Engineer: What surface does this minibinder cover? The target is a PAS domain-containing protein from Microvirga, possibly just one domain of it.

Target: MHVGRNSELTSQAEAIRAHVKKQLLRIADFNRKPPPDLKRAANRTSDVNDPDMDGWIADPRYPEILEALPVAVYATDAAGRITFFNEAAAALWGRRPVLGQELWCGSWRIYMPDGTPLPHDRCPMAVALREDRPVRNVDAIAERPDGTRVRFMPYPTPLHDASGALIGAVNILVDITTLRVSGSPAQ

Starting binder: MKFYLFEDKQDAYDLFDLIMKIYKGTDQEEKLIESMYYLLKESGLFTEDEVEELIEEILKEFQ

This is the structural model for those sequences.
């Protein structure tokens, strides 16, 4: 137990809360139209500054936020064809897949953590689509065309339409190459 | 529709907790906090108070 921890933690928590509130105010200016169908205590006090911010289903800002997100995101149709990726995904892969043509993942080569080659049709996205379930708590290694490597954790989640039919999946690829927790000396 | 990023509250917490560990202290941290707040709100899984609480819990782990 660290000396002074209760007092220090309280001061740090207050600073974090103030930072979050500051960011929430900036987000409220950015997204004046929160979706009305969310189960929050939202009210209709609208002071619209951005007419393009409709409800979340038709929200034009959602694709822009995914594009600007610093973490890799991509999506596929139900057949596994890549239909969308952001710049962070292209950076993680070191290449840009051809939309509508490439399957499962935009990576050049992937491996299990032990170095065993991982065929793309057995990657976590492919498993999520085939088994119609999220895949979590696995990691893999991507090799870029330039020979560099990145360790990542995929978070594929199947998508369904209103009838319950599988229509695709979204995947978040978290670059864990620099994650200190697993390899920290004595932090 | 927005729910498709994660399955439930624990999934959202685990995902964004990991992401924040990677981006803590980088010049991407502020952008990520803004994006995380928006994505959690749009998911339909959380009340506004729950979104704030989840973000606060994640941010405590910066300490």
């Amino acid at each position: 137990m660290h000396v002074g921890r209760n007092s220090e933690l309280t001061s740090q928590a207050e600073a974090i809360r103030a930072h979050v509130k500051k960011q929430l105010l900036r987000i409220a200016d950015f997204n004046r139209k929160p979706p009305p169908d969310l189960k929050r205590a939202a009210n209709r006090t609208s002071d619209v500054n951005d007419p393009d911010m409709d409800g979340w289903i038709a929200d034009p800002r959602y694709p822009e936020i995914l594009e600007a997100l610093p973490v890799a995101v991509y999506a596929t149709d139900a057949a596994g064809r890549i239909t969308f990726f952001n710049e962070a995904a292209a950076a993680l892969w070191g290449r840009r897949p051809v939309l509508g043509q490439e399957l499962w993942c935009g990576s050049w080569r992937i491996y299990m953590p032990d170095g065993t080659p991982l065929p793309h049709d057995r990657c976590p996205m492919a498993v999520a689509l085939r088994e119609d379930r999220p895949v979590r708590n696995v990691d893999a290694i991507a090799e870029r065309p330039d020979g560099t490597r990145v360790r990542f954790m995929p978070y594929p989640t199947p998508l369904h339409d209103a009838s319950g039919a599988l229509i695709g999946a979204v995947n978040i690829l978290v670059d864990i190459t620099t994650l200190r927790v697993s390899g920290s000396p004595a932090q | 529709m927005k729910f498709y990023l994660f399955e439930d509250k624990q999934d959202a917490y685990d995902l964004f907790d990991l992401i924040m560990k990677i981006y803590k202290g980088t010049d991407q941290e502020e952008k990520l906090i803004e994006s995380m707040y928006y994505l959690l709100k749009e998911s339909g899984l959380f009340t506004e108070d729950e979104v704030e609480e989840l973000i606060e819990e994640i941010l405590k782990e910066f300490q």

Analyst: It covers a largely hydrophobic strand face, with neighboring loops and helices that carry some charged residues. All structures and outcomes here are computed, not measured. Each mutant is compared with its parent, the best design so far.

Engineer: Does F6R/E7K help or harm binding?

Analyst: It harms predicted binding greatly. In the parent's opening loop, F6 grazes target R136 and T157, and E7 rests on P134. Added positive charge near R136 may be unwelcome, but the mutant cannot be placed reliably.

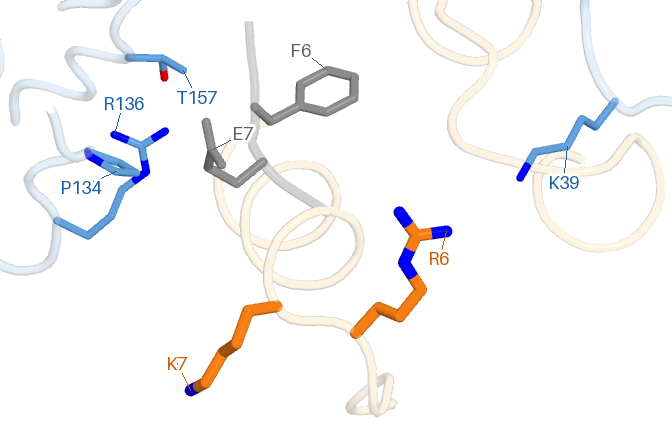
F6R/E7K on the parent's pose near target P134, R136 and T157, with old side chains gray, new ones orange and target residues blue. Each close-up shows one of several predicted models, with close polar atoms joined by dashes; the description keeps to bonds found in a majority of the models.

Engineer: Could L15I/E56V give a tighter hold?

Analyst: Yes, a tighter predicted hold, and this becomes the parent. In helix 1, I15 keeps leucine's contacts with target Y155 and I172. In helix 3, V56 trades a salt bridge with target R17 for packing against it. The binder also shifts, and neither substitution can be credited alone.

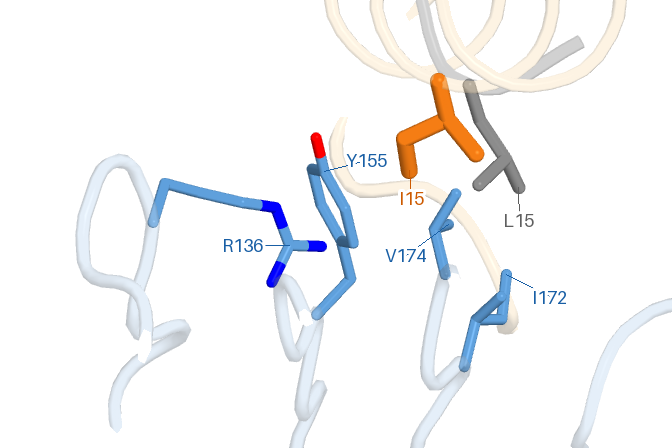
L15I beside target Y155 and I172.

Engineer: Following I22E/Y38F, how does binding compare with the parent's?

Analyst: It is predicted to be far worse. Position 22, in helix 1, leaves target I176 and L179 and brings a negative charge beside D175, suggesting repulsion. In helix 2, F38 keeps target I65 and exchanges R61 for Y62.

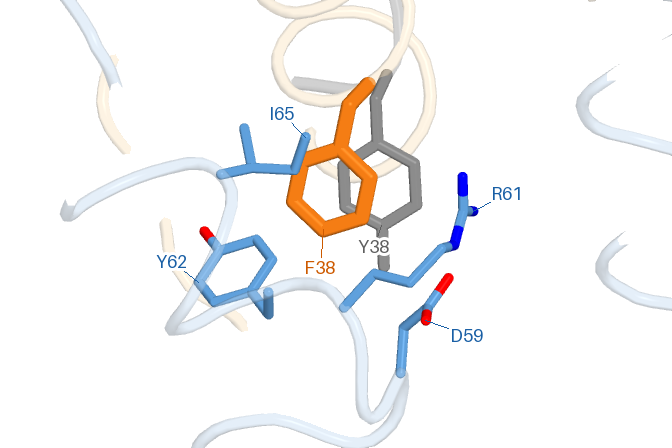
Y38F among target R61, Y62 and I65.

Engineer: Tighter or looser after Y23V/L59A?

Analyst: Much looser, as modelled. Y23, in helix 1, hydrogen-bonds to target P70's backbone and lies against P70 and V71, whereas valine finds no lasting contact. In helix 3, A59 only brushes target I16, where leucine packs. Both may be too short.

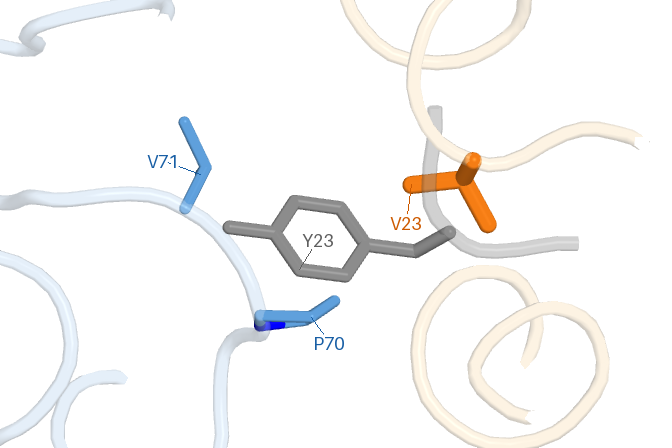
Y23V near target P70 and V71.

Engineer: Is I15K/L39V better, worse or a tie?

Analyst: Worse, by prediction. The binder shifts, position 15 leaves target Y155 and I172 for V170, and V39 in helix 2 keeps target I65 but exchanges L69 for L66. Lysine probably suits the hydrophobic strands poorly, though valine may share the blame.

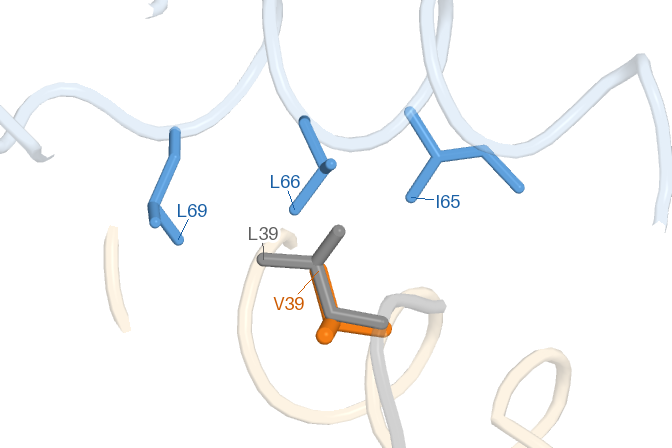
L39V near target I65, L66 and L69, with the parent overlaid on the new pose.

Engineer: Is L5S/Y37W worse at binding than the parent?

Analyst: Yes, far worse in the model. Loop residue 5 keeps its backbone hydrogen bond to target T157 but loses V170 and I172. In helix 2, W37 adds target I27 to L24. The lost leucine packing is the likelier cause, but it isn't isolated.

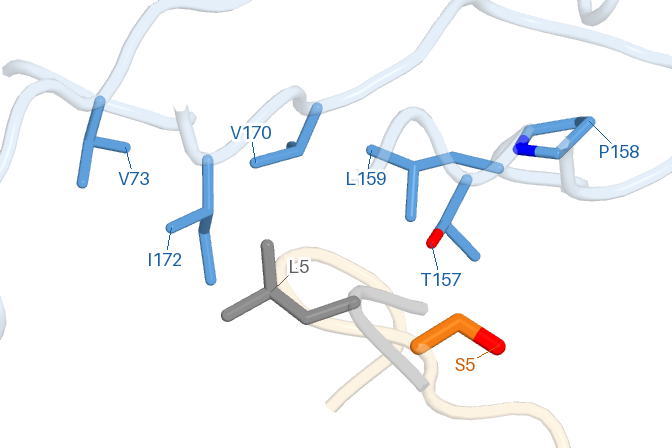
L5S beside target T157, V170 and I172.

Engineer: Tell me plainly whether F6Y helps or harms.

Analyst: It harms computed binding. The binder shifts, and this loop residue goes from skimming target I172 to skimming R136 and T157. Such faint contacts don't explain the loss.

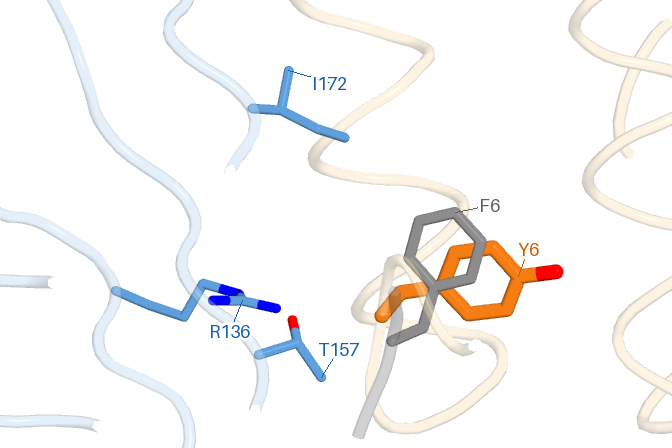
F6Y near target R136, T157 and I172.

Engineer: Could Y4R tighten the hold?

Analyst: Yes, it is predicted to, and it is carried forward. Tyrosine in this loop position rests on target L159, while arginine only grazes T157, L159 and V170. Far along the binder, K60 and Q63 gain contact with target I16, so the benefit may be indirect.

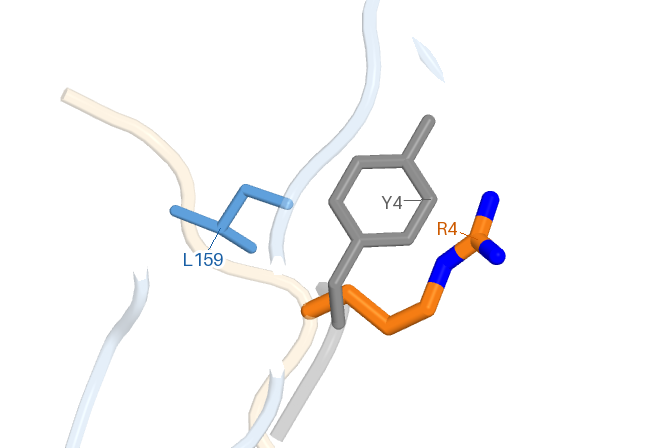
Y4R beside target L159.

Engineer: How does F3L compare with the parent?

Analyst: Its expected binding is worse. Loop residue F3 nestles among target L66, A75, F84, L159 and V170, with a backbone hydrogen bond to Y62. Leucine lies against target W56 and Y62 instead, apparently giving up a hydrophobic pocket.

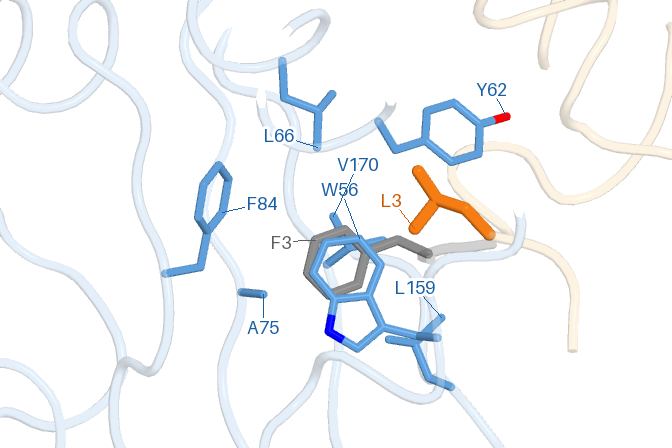
F3L with target W56, Y62, L66 and F84.

Engineer: Tighter or looser with M1P?

Analyst: Looser, the prediction says. The binder's first residue goes from brushing target Y62 to no stable contact. Nearby, binder K2 loses target Y62, and F3 loses its hydrogen bond and its contact with target L66. Proline may unsettle the loop.

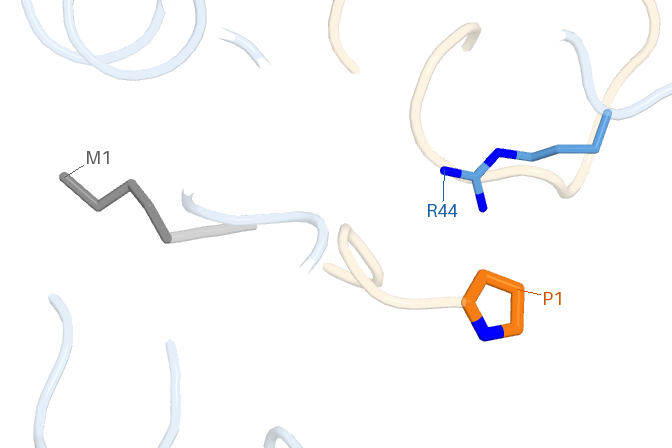
M1P with target R44, the parent overlaid on the new pose.

Engineer: Better, worse or a tie for F6Y, now alongside R4?

Analyst: Far worse, as computed. The ring again trades a faint contact with target I172 for R136 and T157. Binder L18 loses target M153, and I22 loses target I176, suggesting a disturbance that reaches helix 1.

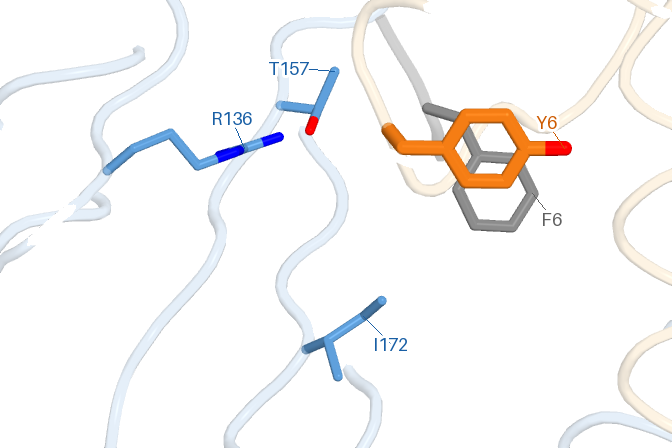
F6Y beside target R136, T157 and I172.

Engineer: Is I22E alone worse than the parent?

Analyst: Yes, predicted binding is far worse. Glutamate again leaves target I176 and sits against D175, so this substitution is damaging without Y38F. Lost hydrophobic packing and like-charge repulsion are plausible reasons.

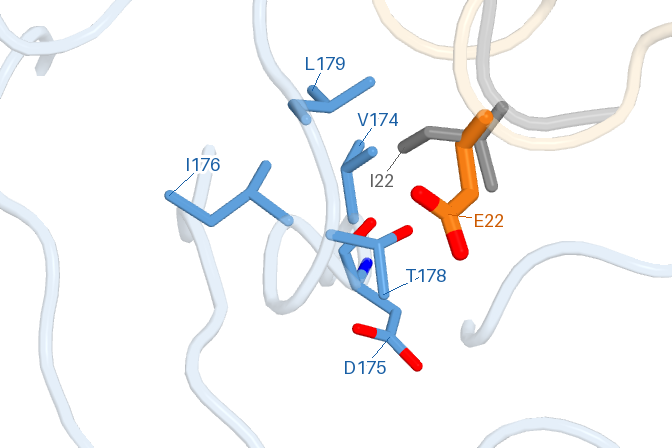
I22E near target D175 and I176.

Engineer: Does F3M help or harm?

Analyst: It harms modelled binding. Methionine touches target W56, Y62 and L66 but misses A75, F84, L159 and V170, and the backbone hydrogen bond goes. As with leucine, hydrophobicity without the ring seems insufficient.

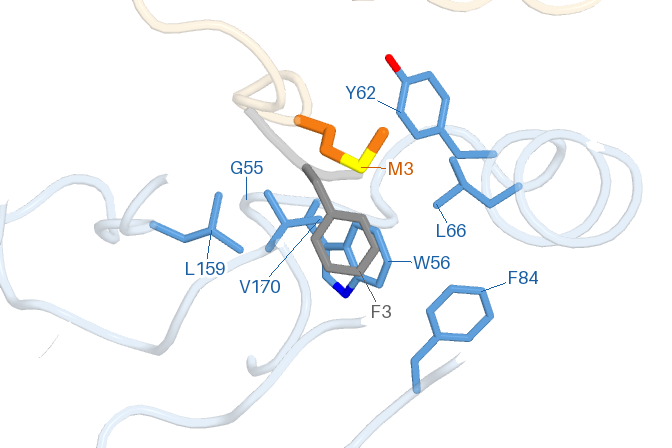
F3M with target W56, Y62, L66 and F84.

Engineer: Could F6Y/Y23V give a tighter hold?

Analyst: No, a much looser one is predicted. The substitutions remove the tyrosine that bonds to target P70 and alter the ring grazing target I172. The mutant's placement is too uncertain to describe new contacts.

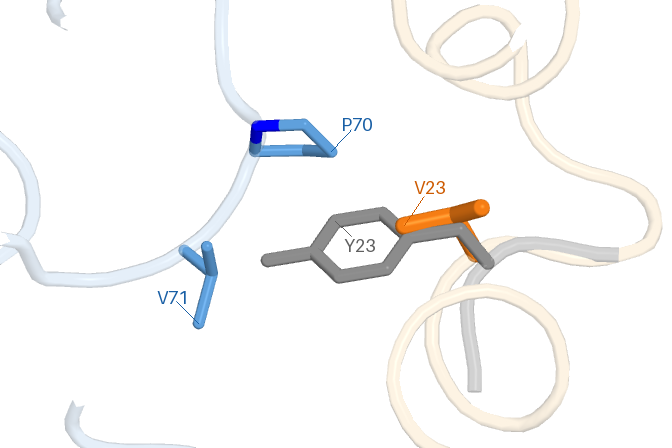
Y23V with target P70 and V71.

Engineer: Following D11N, how does binding compare?

Analyst: It is computed to be far worse. D11, in helix 1, forms a salt bridge with target R136. Neutral asparagine instead meets target L159 and the backbone of H160 as the binder shifts. The charge pair probably keeps the helix in register.

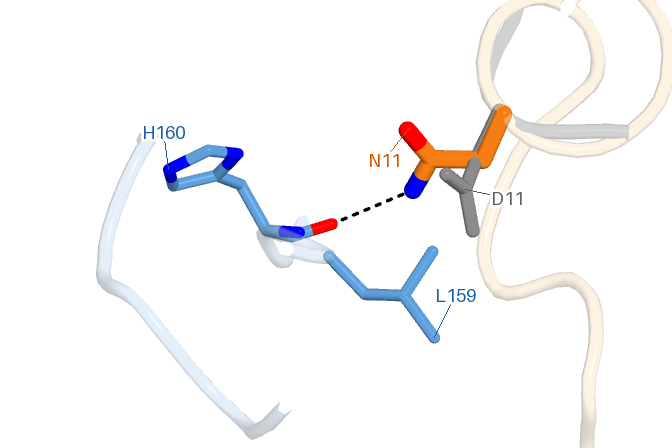
D11N near target L159 and H160, with the parent overlaid on the new pose.

Engineer: Tighter or looser after Y23V alone?

Analyst: Much looser, by prediction. Valine still touches target P70 but loses V71 and has no hydroxyl for the hydrogen bond. Tyrosine's reach and polar tip may both matter.

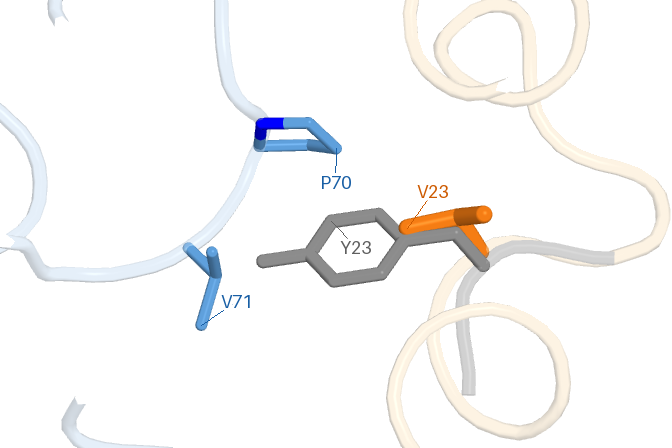
Y23V beside target P70 and V71.

Engineer: Which design is best overall?

Analyst: The one carrying Y4R/L15I/E56V. It is predicted to bind far better than the start, with a confidently modelled interface.

Final binder: MKFRLFEDKQDAYDIFDLIMKIYKGTDQEEKLIESMYYLLKESGLFTEDEVEELIVEILKEFQ

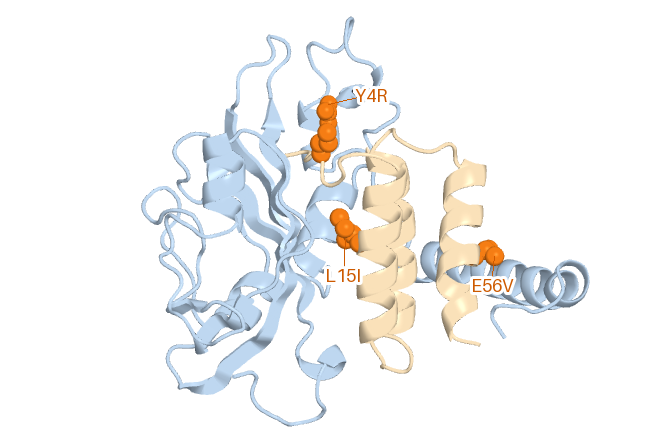
The final complex, target pale blue and binder pale orange, with Y4R/L15I/E56V as orange spheres.

Engineer: What does this target want from a binder?

Analyst: In the binder's opening loop, the predictions favor phenylalanine at 3 for the pocket around target F84, and probably leucine at 5 against target V170 and I172. In helix 1, they favor an acid at 11 facing target R136, hydrophobic side chains at 15, 18, 19 and 22 over the target's strands and I176, and tyrosine at 23 reaching target P70's backbone.

Binder Y38 and L39 cover target I65, while I55, V56 and L59 cover target V20, though their individual worth is untested. Arginine is favored over tyrosine at 4, and I15 and V56 are supported as a pair.

The predictions argue against an acid at 22 beside target D175, asparagine at 11, valine at 23, leucine or methionine at 3, and possibly lysine at 15. They also disfavor proline at 1 and tyrosine at 6, so even positions with little contact are not free to change.